User: The target is a DUF7673 domain-containing protein from Methylococcaceae.

Target sequence: MNNPTLARAPVDALLQQLFDFDTERQAATEAGIPALIRLAEVADRDTGQANTVRCFLLGLYNGYHFPFNLVRLRGLDKVLFDDCVAVLTLDARATAKEIHQYLGDGGDRFVRWAQGGAA

Starting minibinder: MSIIERLIALFKAILREMGFSEEEVERIGEIFRPWLYQKVRYYHYLASPGDYKPLPPFGEADDEGVEAPSEEHQRELEALEAFLEEALRRFRAR

The two are predicted to dock like this:
């Protein structure tokens, strides 16, 4: 008789992983896209927190050209920090495209931010 | 046929042997595809963390797609293929 622990149903385990992944993906997308829109509106402002948000988003686009110091996130209000976490989750756990491509005018915004705010 | 498409075809065959409807097989296959892509992108990023595109110009096609896996990623995908082949063989034998 097969030992149930050793003769497990590995396909059922994979199916569970896939359904959990799909649920996580859907949740990350549903939270992350609105968060990205809110962060993009903040990134256009002339504040210290706006500069941090701008640099964070540029770092997701191209971390080689726009390295981002994660410690800067300590300086964000809770609402902005939570939005950064949601966007990071979208980008890393539900990746569908480059981060600027979720925004209708994302190309223009990211170019503007790179030219005026990379510091 | 790419290893990704081979893996999807194997998994769909197993789902059919388990009694899933064709609608369910297709739906689950569409979850399996991005799951496989994420595994490949994850290891690719670790291998080449500085290779993200330079900023401008925006609007260019962004279809580098999934690059060929490293040797380590290739071994992991081949192990998954062997796993699915064994599972399929087991279902078809009884």
């Amino acid at each position: 008789m097969n030992n149930p622990t050793l003769a497990r149903a590995p396909v059922d385990a994979l199916l569970q992983q896939l359904f959990d992944f799909d649920t996580e993906r859907q949740a990350a997308t549903e939270a992350g896209i609105p968060a990205l829109i809110r962060l993009a509106e903040v990134a256009d402002r002339d504040t210290g927190q706006a500069n941090t948000v701008r640099c964070f988003l540029l770092g997701l686009y191209n971390g080689y050209h726009f390295p981002f110091n994660l410690v800067r996130l300590r300086g964000l209000d809770k609402v902005l920090f939570d939005d950064c976490v949601a966007v990071l989750t979208l980008d890393a756990r539900a990746t569908a495209k480059e981060i600027h491509q979720y925004l209708g005018d994302g190309g223009d915004r990211f170019v503007r931010w790179a030219q005026g705010g990379a510091a | 046929m790419s290893i990704i498409e081979r893996l999807i075809a194997l998994f769909k065959a197993i789902l059919r042997e388990m009694g899933f409807s064709e609608e369910e097989v297709e739906r689950i296959g569409e979850i399996f595809r991005p799951w496989l892509y994420q595994k490949v992108r994850y290891y690719h990023y670790l291998a080449s963390p500085g290779d993200y595109k330079p900023l401008p110009p925006f609007g260019e096609a962004d279809d580098e797609g999934v690059e060929a896996p490293s040797e380590e990623h290739q071994r992991e995908l081949e192990a998954l293929e062997a796993f699915l082949e064994e599972a399929l063989r087991r279902f078809r034998a009884r």

Reply: Every structure and binding outcome here is a prediction, with no measurement behind it.

User: Is binding up, down or flat after the binder edits F11R and L15F?

Reply: Far down, by prediction. In the binder's first helix, F11 rests on target L14, L15 and L18, and binder L15 meets target L15. The variant cannot be placed reliably. Burying a charge among leucines is plausibly costly, but the bulkier F15 may contribute.

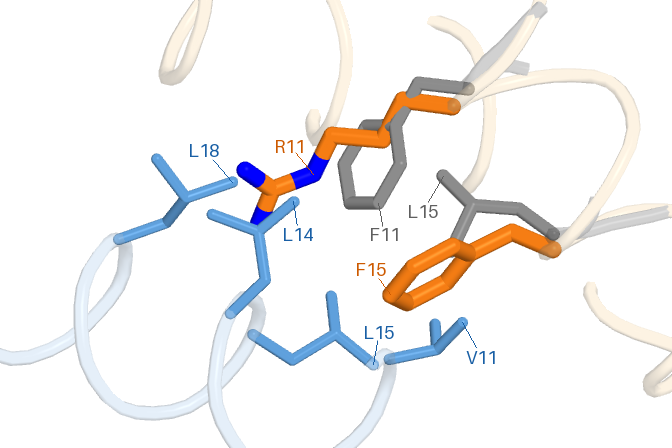
F11R and L15F overlaid on the earlier pose, with old side chains gray, new ones orange, and target V11, L14, L15 and L18 blue. Each close-up shows one of several predicted models, with close polar atoms joined by dashes; the discussion ignores those that don't recur across predictions.

User: Does I31Q gain or lose affinity against the current lead, the starting design?

Reply: It loses predicted affinity. I31, in the second helix, sits against target L18, F19 and D22. Glutamine only grazes L18 and D22, and the binder shifts, losing contacts with target L15. A polar amide seems ill suited to this largely greasy patch.

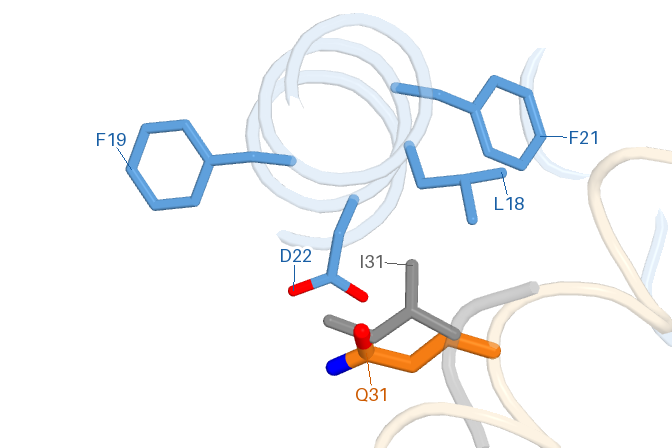
I31Q beside target L18, F19, F21 and D22.

User: Does the variant with R41M and F58A bind more tightly?

Reply: No, about as tightly in the model. Binder R41 loses a faint touch on target T95. In the binder's loop, F58 lies against target Y61, H100, G107 and V111, whereas alanine just brushes D108. New contacts from binder K53 and L55 may compensate.

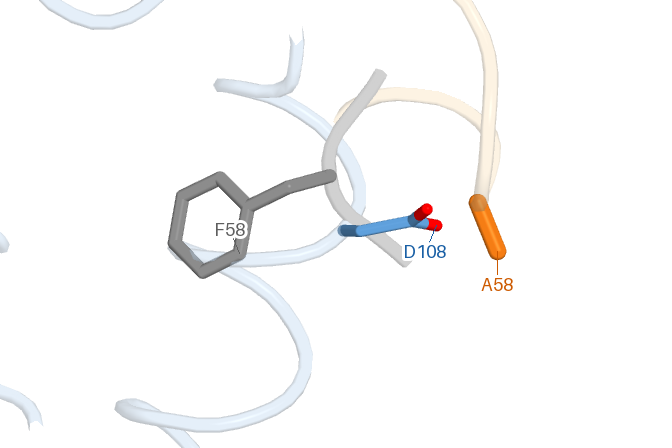
F58A near target D108, with the old binder overlaid on the new pose.

User: Is I31N worth synthesizing for tighter binding?

Reply: No, it is expected to bind worse. Asparagine gives up target L18 and F19 and hardly reaches D22, while the shifted binder loses contacts with target L15. As with glutamine, the likely cost is lost hydrophobic packing.

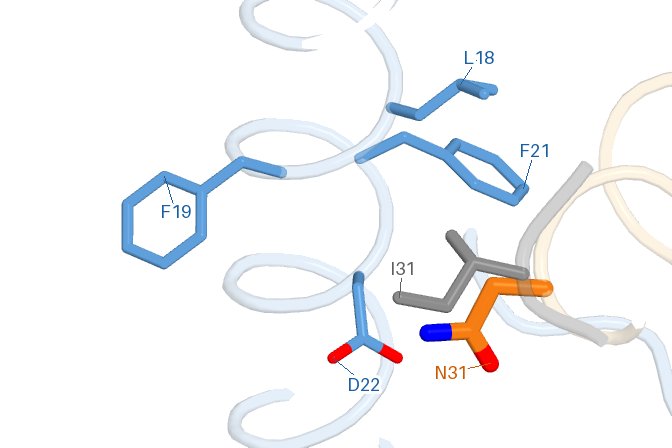
I31N beside target L18, F19, F21 and D22.

User: Up, down or flat after R27Y?

Reply: Flat, as modelled. On the second helix, arginine skims target D22, while tyrosine hydrogen-bonds to it in a shifted pose. That bond may do little more than replace one with water.

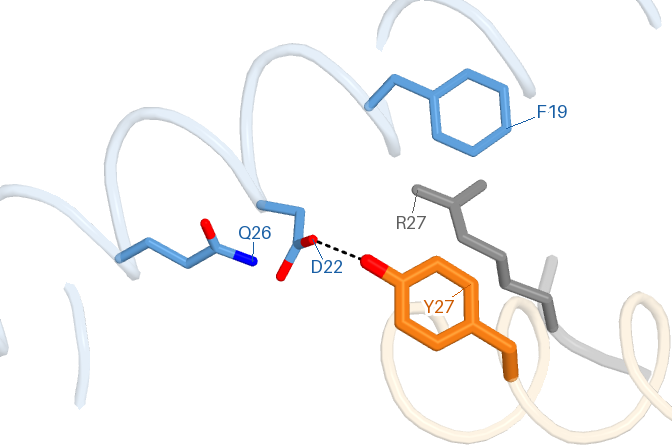
R27Y with target F19, D22 and Q26.

User: Does F83I gain or lose affinity?

Reply: Neither; predicted affinity holds. Both side chains cover target P10 from the third helix, so a ring seems unnecessary. The pose shifts and binder Q38 loses its hydrogen bond to target A92, without evident cost.

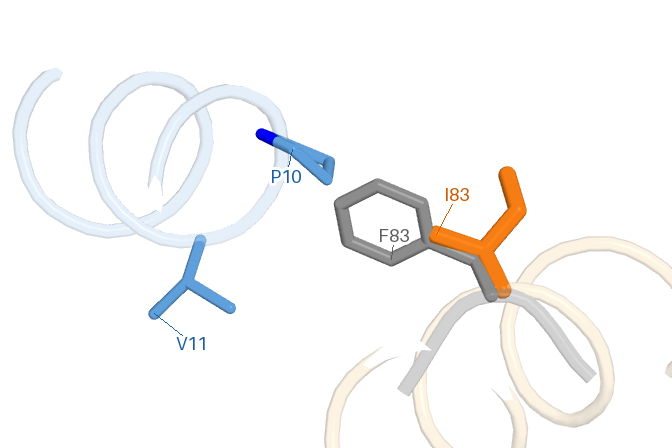
F83I beside target P10 and V11.

User: Does I31V with R41A bind more tightly than the current lead?

Reply: No, computed binding is about the same. Valine keeps target L18 and D22 but loses F19, and A41 drops the marginal contact with target T95. Unlike the amides, valine stays hydrophobic and branched, which may explain the tolerance.

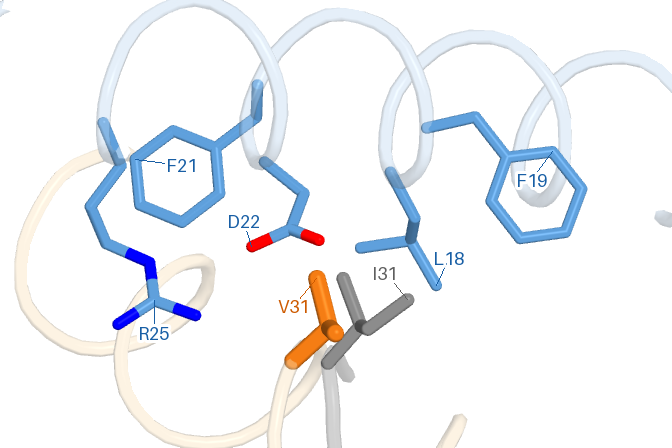
I31V with target L18, F19, F21, D22 and R25.

User: Is P34H worth making?

Reply: Likely yes: predicted binding improves, and this variant becomes the current lead. Both residues lie against target F21 and R25. The pose shifts, bringing binder Y52 and P54 onto target E98, and binder M18 onto target L15. Histidine may suit the flat aromatic and guanidinium groups, or removing proline may relax the second helix.

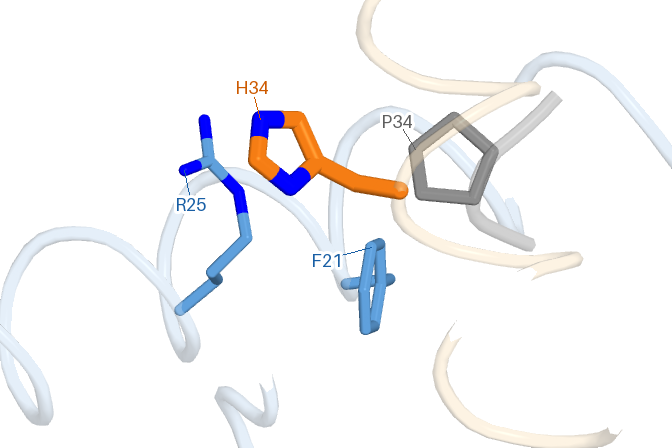
P34H beside target F21 and R25.

User: Is binding up, down or flat on adding F32Y?

Reply: The prediction is flat. Either ring reaches target L18 from the second helix, so the hydroxyl seems to be accommodated without benefit.

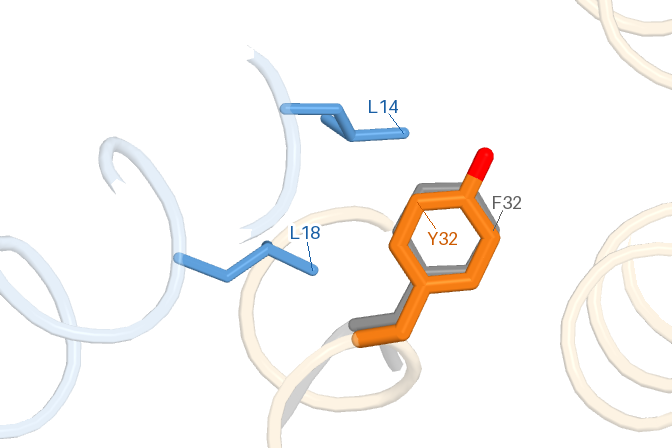
F32Y near target L14 and L18.

User: Explain whether Y45V with P57E gains or loses affinity.

Reply: It loses affinity in the model. Binder Y45 only brushes target G63 and Y64, while loop residue P57 rests on target K97 and Q101. Neither replacement holds a contact, and binder Y37 and Q38 leave target T95. Losing proline's packing and rigidity could matter, but the edits are not separated.

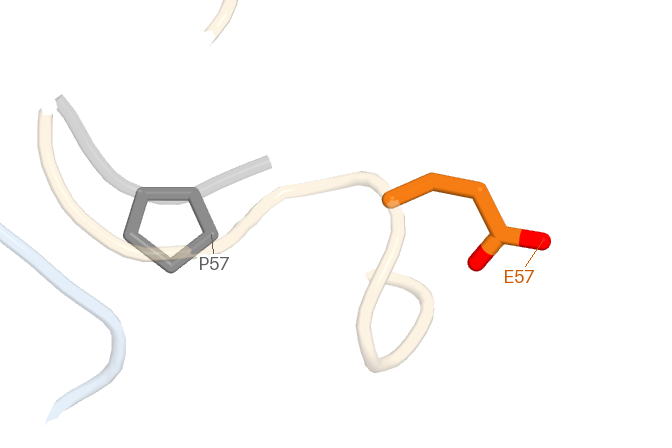
P57E, with the old binder overlaid on the new pose and no target residue close enough to draw.

User: Do Q38A and F58V tighten binding?

Reply: No, expected binding is about level. In the second helix, A38 keeps target F21 but loses T95 and the hydrogen bond to A92's backbone. Binder residue 58 now pairs with target A96 backbone to backbone, and valine preserves both that bond and the packing.

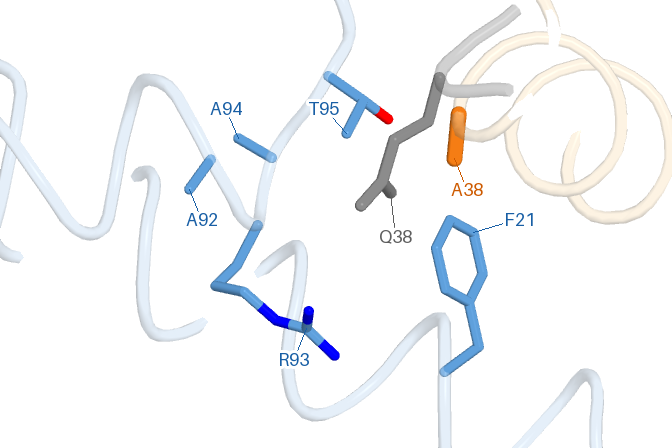
Q38A with target F21 and A92 through T95.

User: Is H34V with P57H worth synthesizing?

Reply: No, it is predicted to bind worse. V34 still meets target F21 and R25, but H57 loses target K97 and Q101. The binder shifts, and its Y52 loses the hydrogen bond to target E98. Replacing P57 again accompanies a decline, though either edit could be responsible.

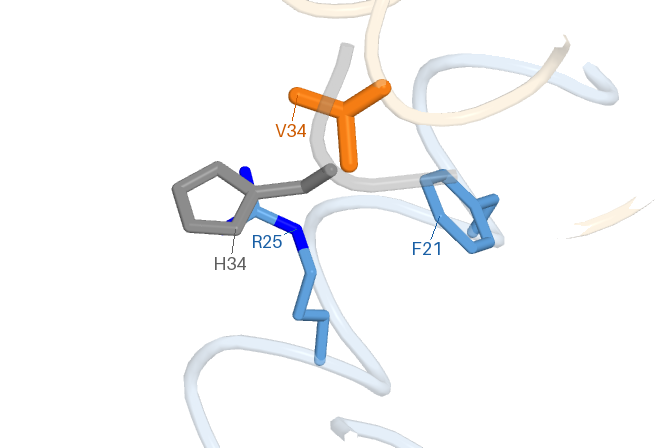
H34V beside target F21 and R25.

User: Up, down or flat after F32R and Y52R?

Reply: Sharply down, by prediction. In the loop, R52 trades tyrosine's hydrogen bond and packing with target E98 for a salt bridge, and bonds to target Y61's backbone. R32 still lies against target L18, but the pose shifts and packing on target T95 and A96 is lost. A charge beside leucine may outweigh the new bonds, though neither edit is tested alone.

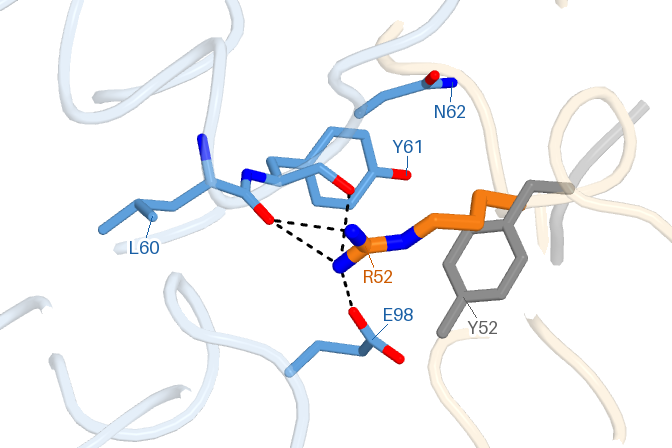
Y52R with target L60, Y61, N62 and E98.

User: Does Q38Y gain or lose affinity?

Reply: It loses computed affinity. Tyrosine keeps target F21 and T95, adds R93, and moves its hydrogen bond from A92's backbone to T95's. Meanwhile, binder Y37 loses target T95 and A96, and binder P57 loses target K97. Since alanine is tolerated here alongside F58V, the ring's bulk may be displacing its neighbours.

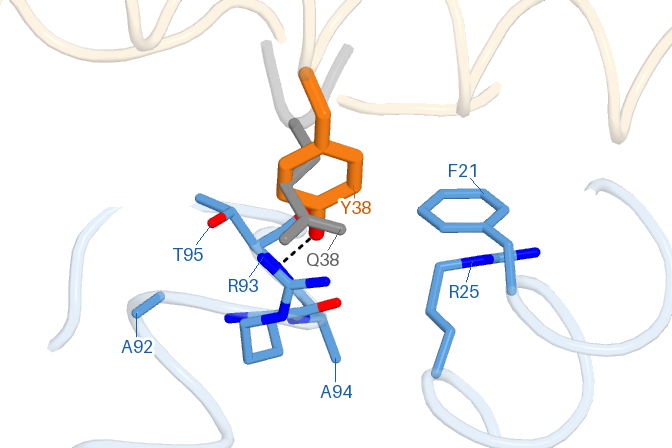
Q38Y with target F21, R25 and A92 through T95.

User: Does Y52F with H73L bind more tightly?

Reply: No, about as tightly by prediction. F52 stays against target E98 without the hydrogen bond, suggesting the hydroxyl is dispensable. Position 73, in the third helix, makes no lasting contact either way.

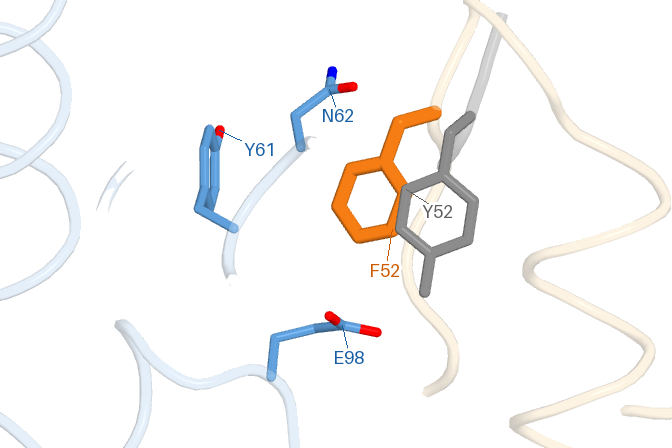
Y52F near target Y61, N62 and E98.

User: Is P49G with G59E worth making for tighter binding?

Reply: Likely yes: modelled binding improves, and both loop edits join P34H in the current lead. G49 retains little of proline's contact with target Y64, and position 59 has no stable partner before or after. Binder R41 gains a hydrogen bond to target A96's backbone, while binder Y37 loses packing. The loop may settle differently, but the contacts do not clearly explain the gain or single out either edit.

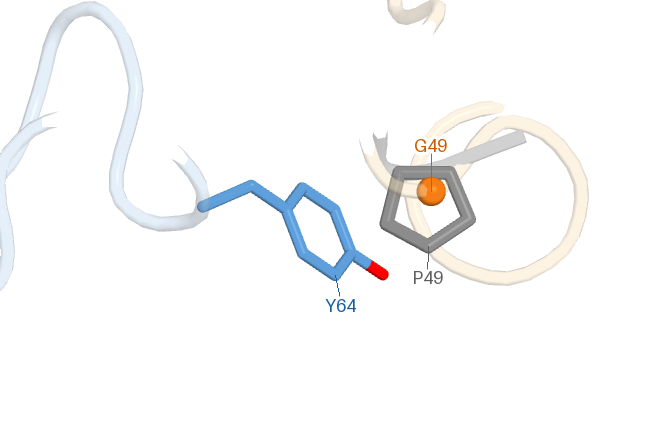
P49G beside target Y64.

User: Up, down or flat with I14T and G50K?

Reply: Down, in the prediction. T14 keeps the first helix's contact with target V11 but is more polar. K50 leans on target Y64, losing the glycine backbone's hydrogen bond to target H65. Weaker hydrophobic packing or a loop shape that prefers glycine could each explain it.

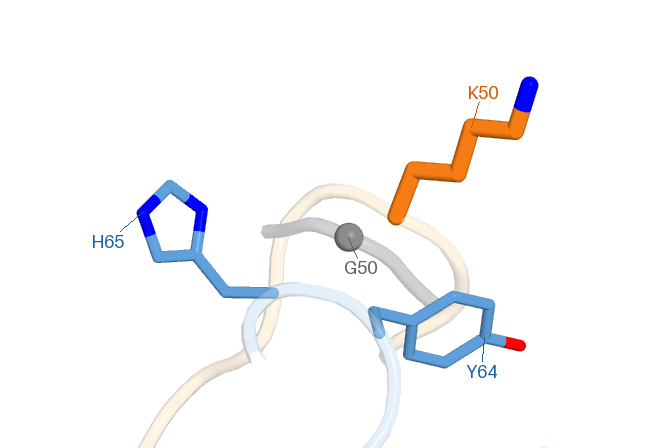
G50K with target Y64 and H65.

User: Does F58V alone gain or lose affinity?

Reply: Neither; expected affinity is conserved. Valine keeps the packing and backbone bond with target A96, although binder R41 loses its own bond there. A backbone pairing plausibly needs no large side chain.

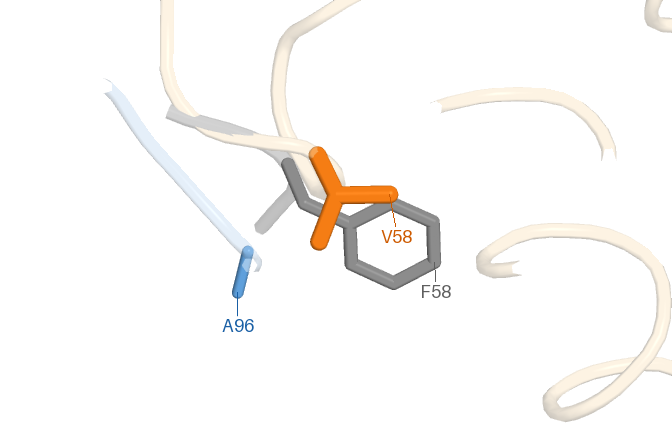
F58V beside target A96.

User: Does F32Y with H34D bind more tightly than the current lead?

Reply: No, far less tightly in the model. Y32 adds target L14 to L18, and D34 keeps target F21 and R25, even forming a salt bridge with R25. Yet the binder shifts, losing contacts from its I31, R41 and Y45. F32Y alone is neutral in the previous lead, so suspicion falls on aspartate, a poor helix former that is costly to strip of water, or on the combination.

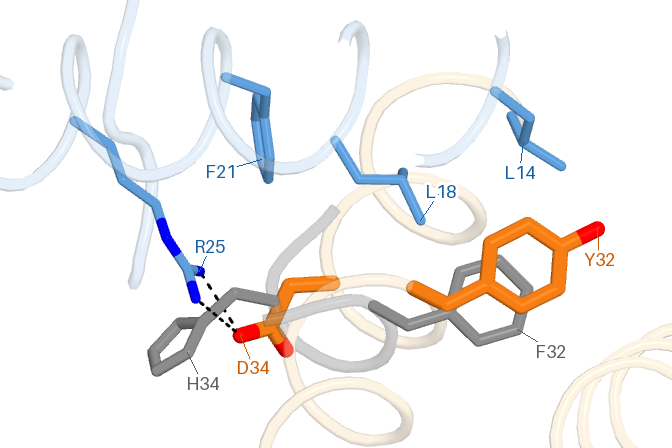
H34D and F32Y with target L14, L18, F21 and R25.

User: Which design is best overall?

Reply: The one carrying P34H, P49G and G59E, which has a confidently modelled interface and far better predicted binding than the start.

Final sequence: MSIIERLIALFKAILREMGFSEEEVERIGEIFRHWLYQKVRYYHYLASGGDYKPLPPFEEADDEGVEAPSEEHQRELEALEAFLEEALRRFRAR

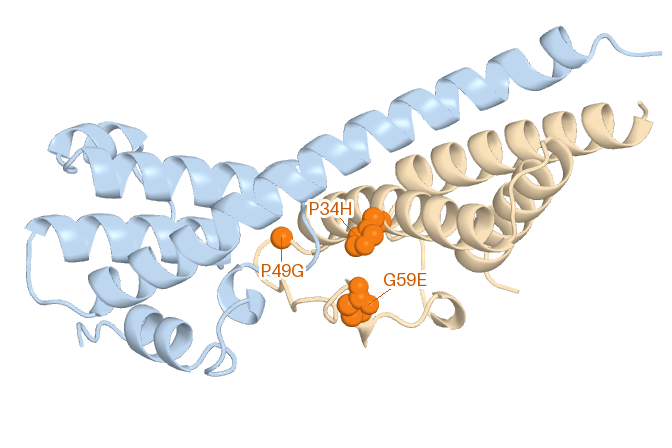
The final complex, with the target pale blue, the binder pale orange and the changed side chains as orange spheres.

User: What does this target want from a binder?

Reply: The predictions favor a hydrophobic face, built around binder F11, I14, M18, I31, F32 and W35, covering target V11, L14, L15, L18, F19 and F21. Binder position 31 gives the cleanest evidence, accepting isoleucine or valine but neither amide. At 34, histidine is favored against target F21 and R25. At 38, glutamine or alanine fits better than tyrosine.

Farther along, binder R41 and the loop engage target Y64, H65 and the stretch from T95 to Q101. Here the predictions favor G49 together with E59 and, more tentatively, keeping G50, P57 and a ring at 52. Positions 58 and 83 tolerate smaller hydrophobic side chains.

The variants with charges at 11, 32 or 34 fare worst, so these are best avoided, although each comes with a second edit. An added hydrogen bond or salt bridge does not ensure better predicted binding, especially when packing elsewhere is lost.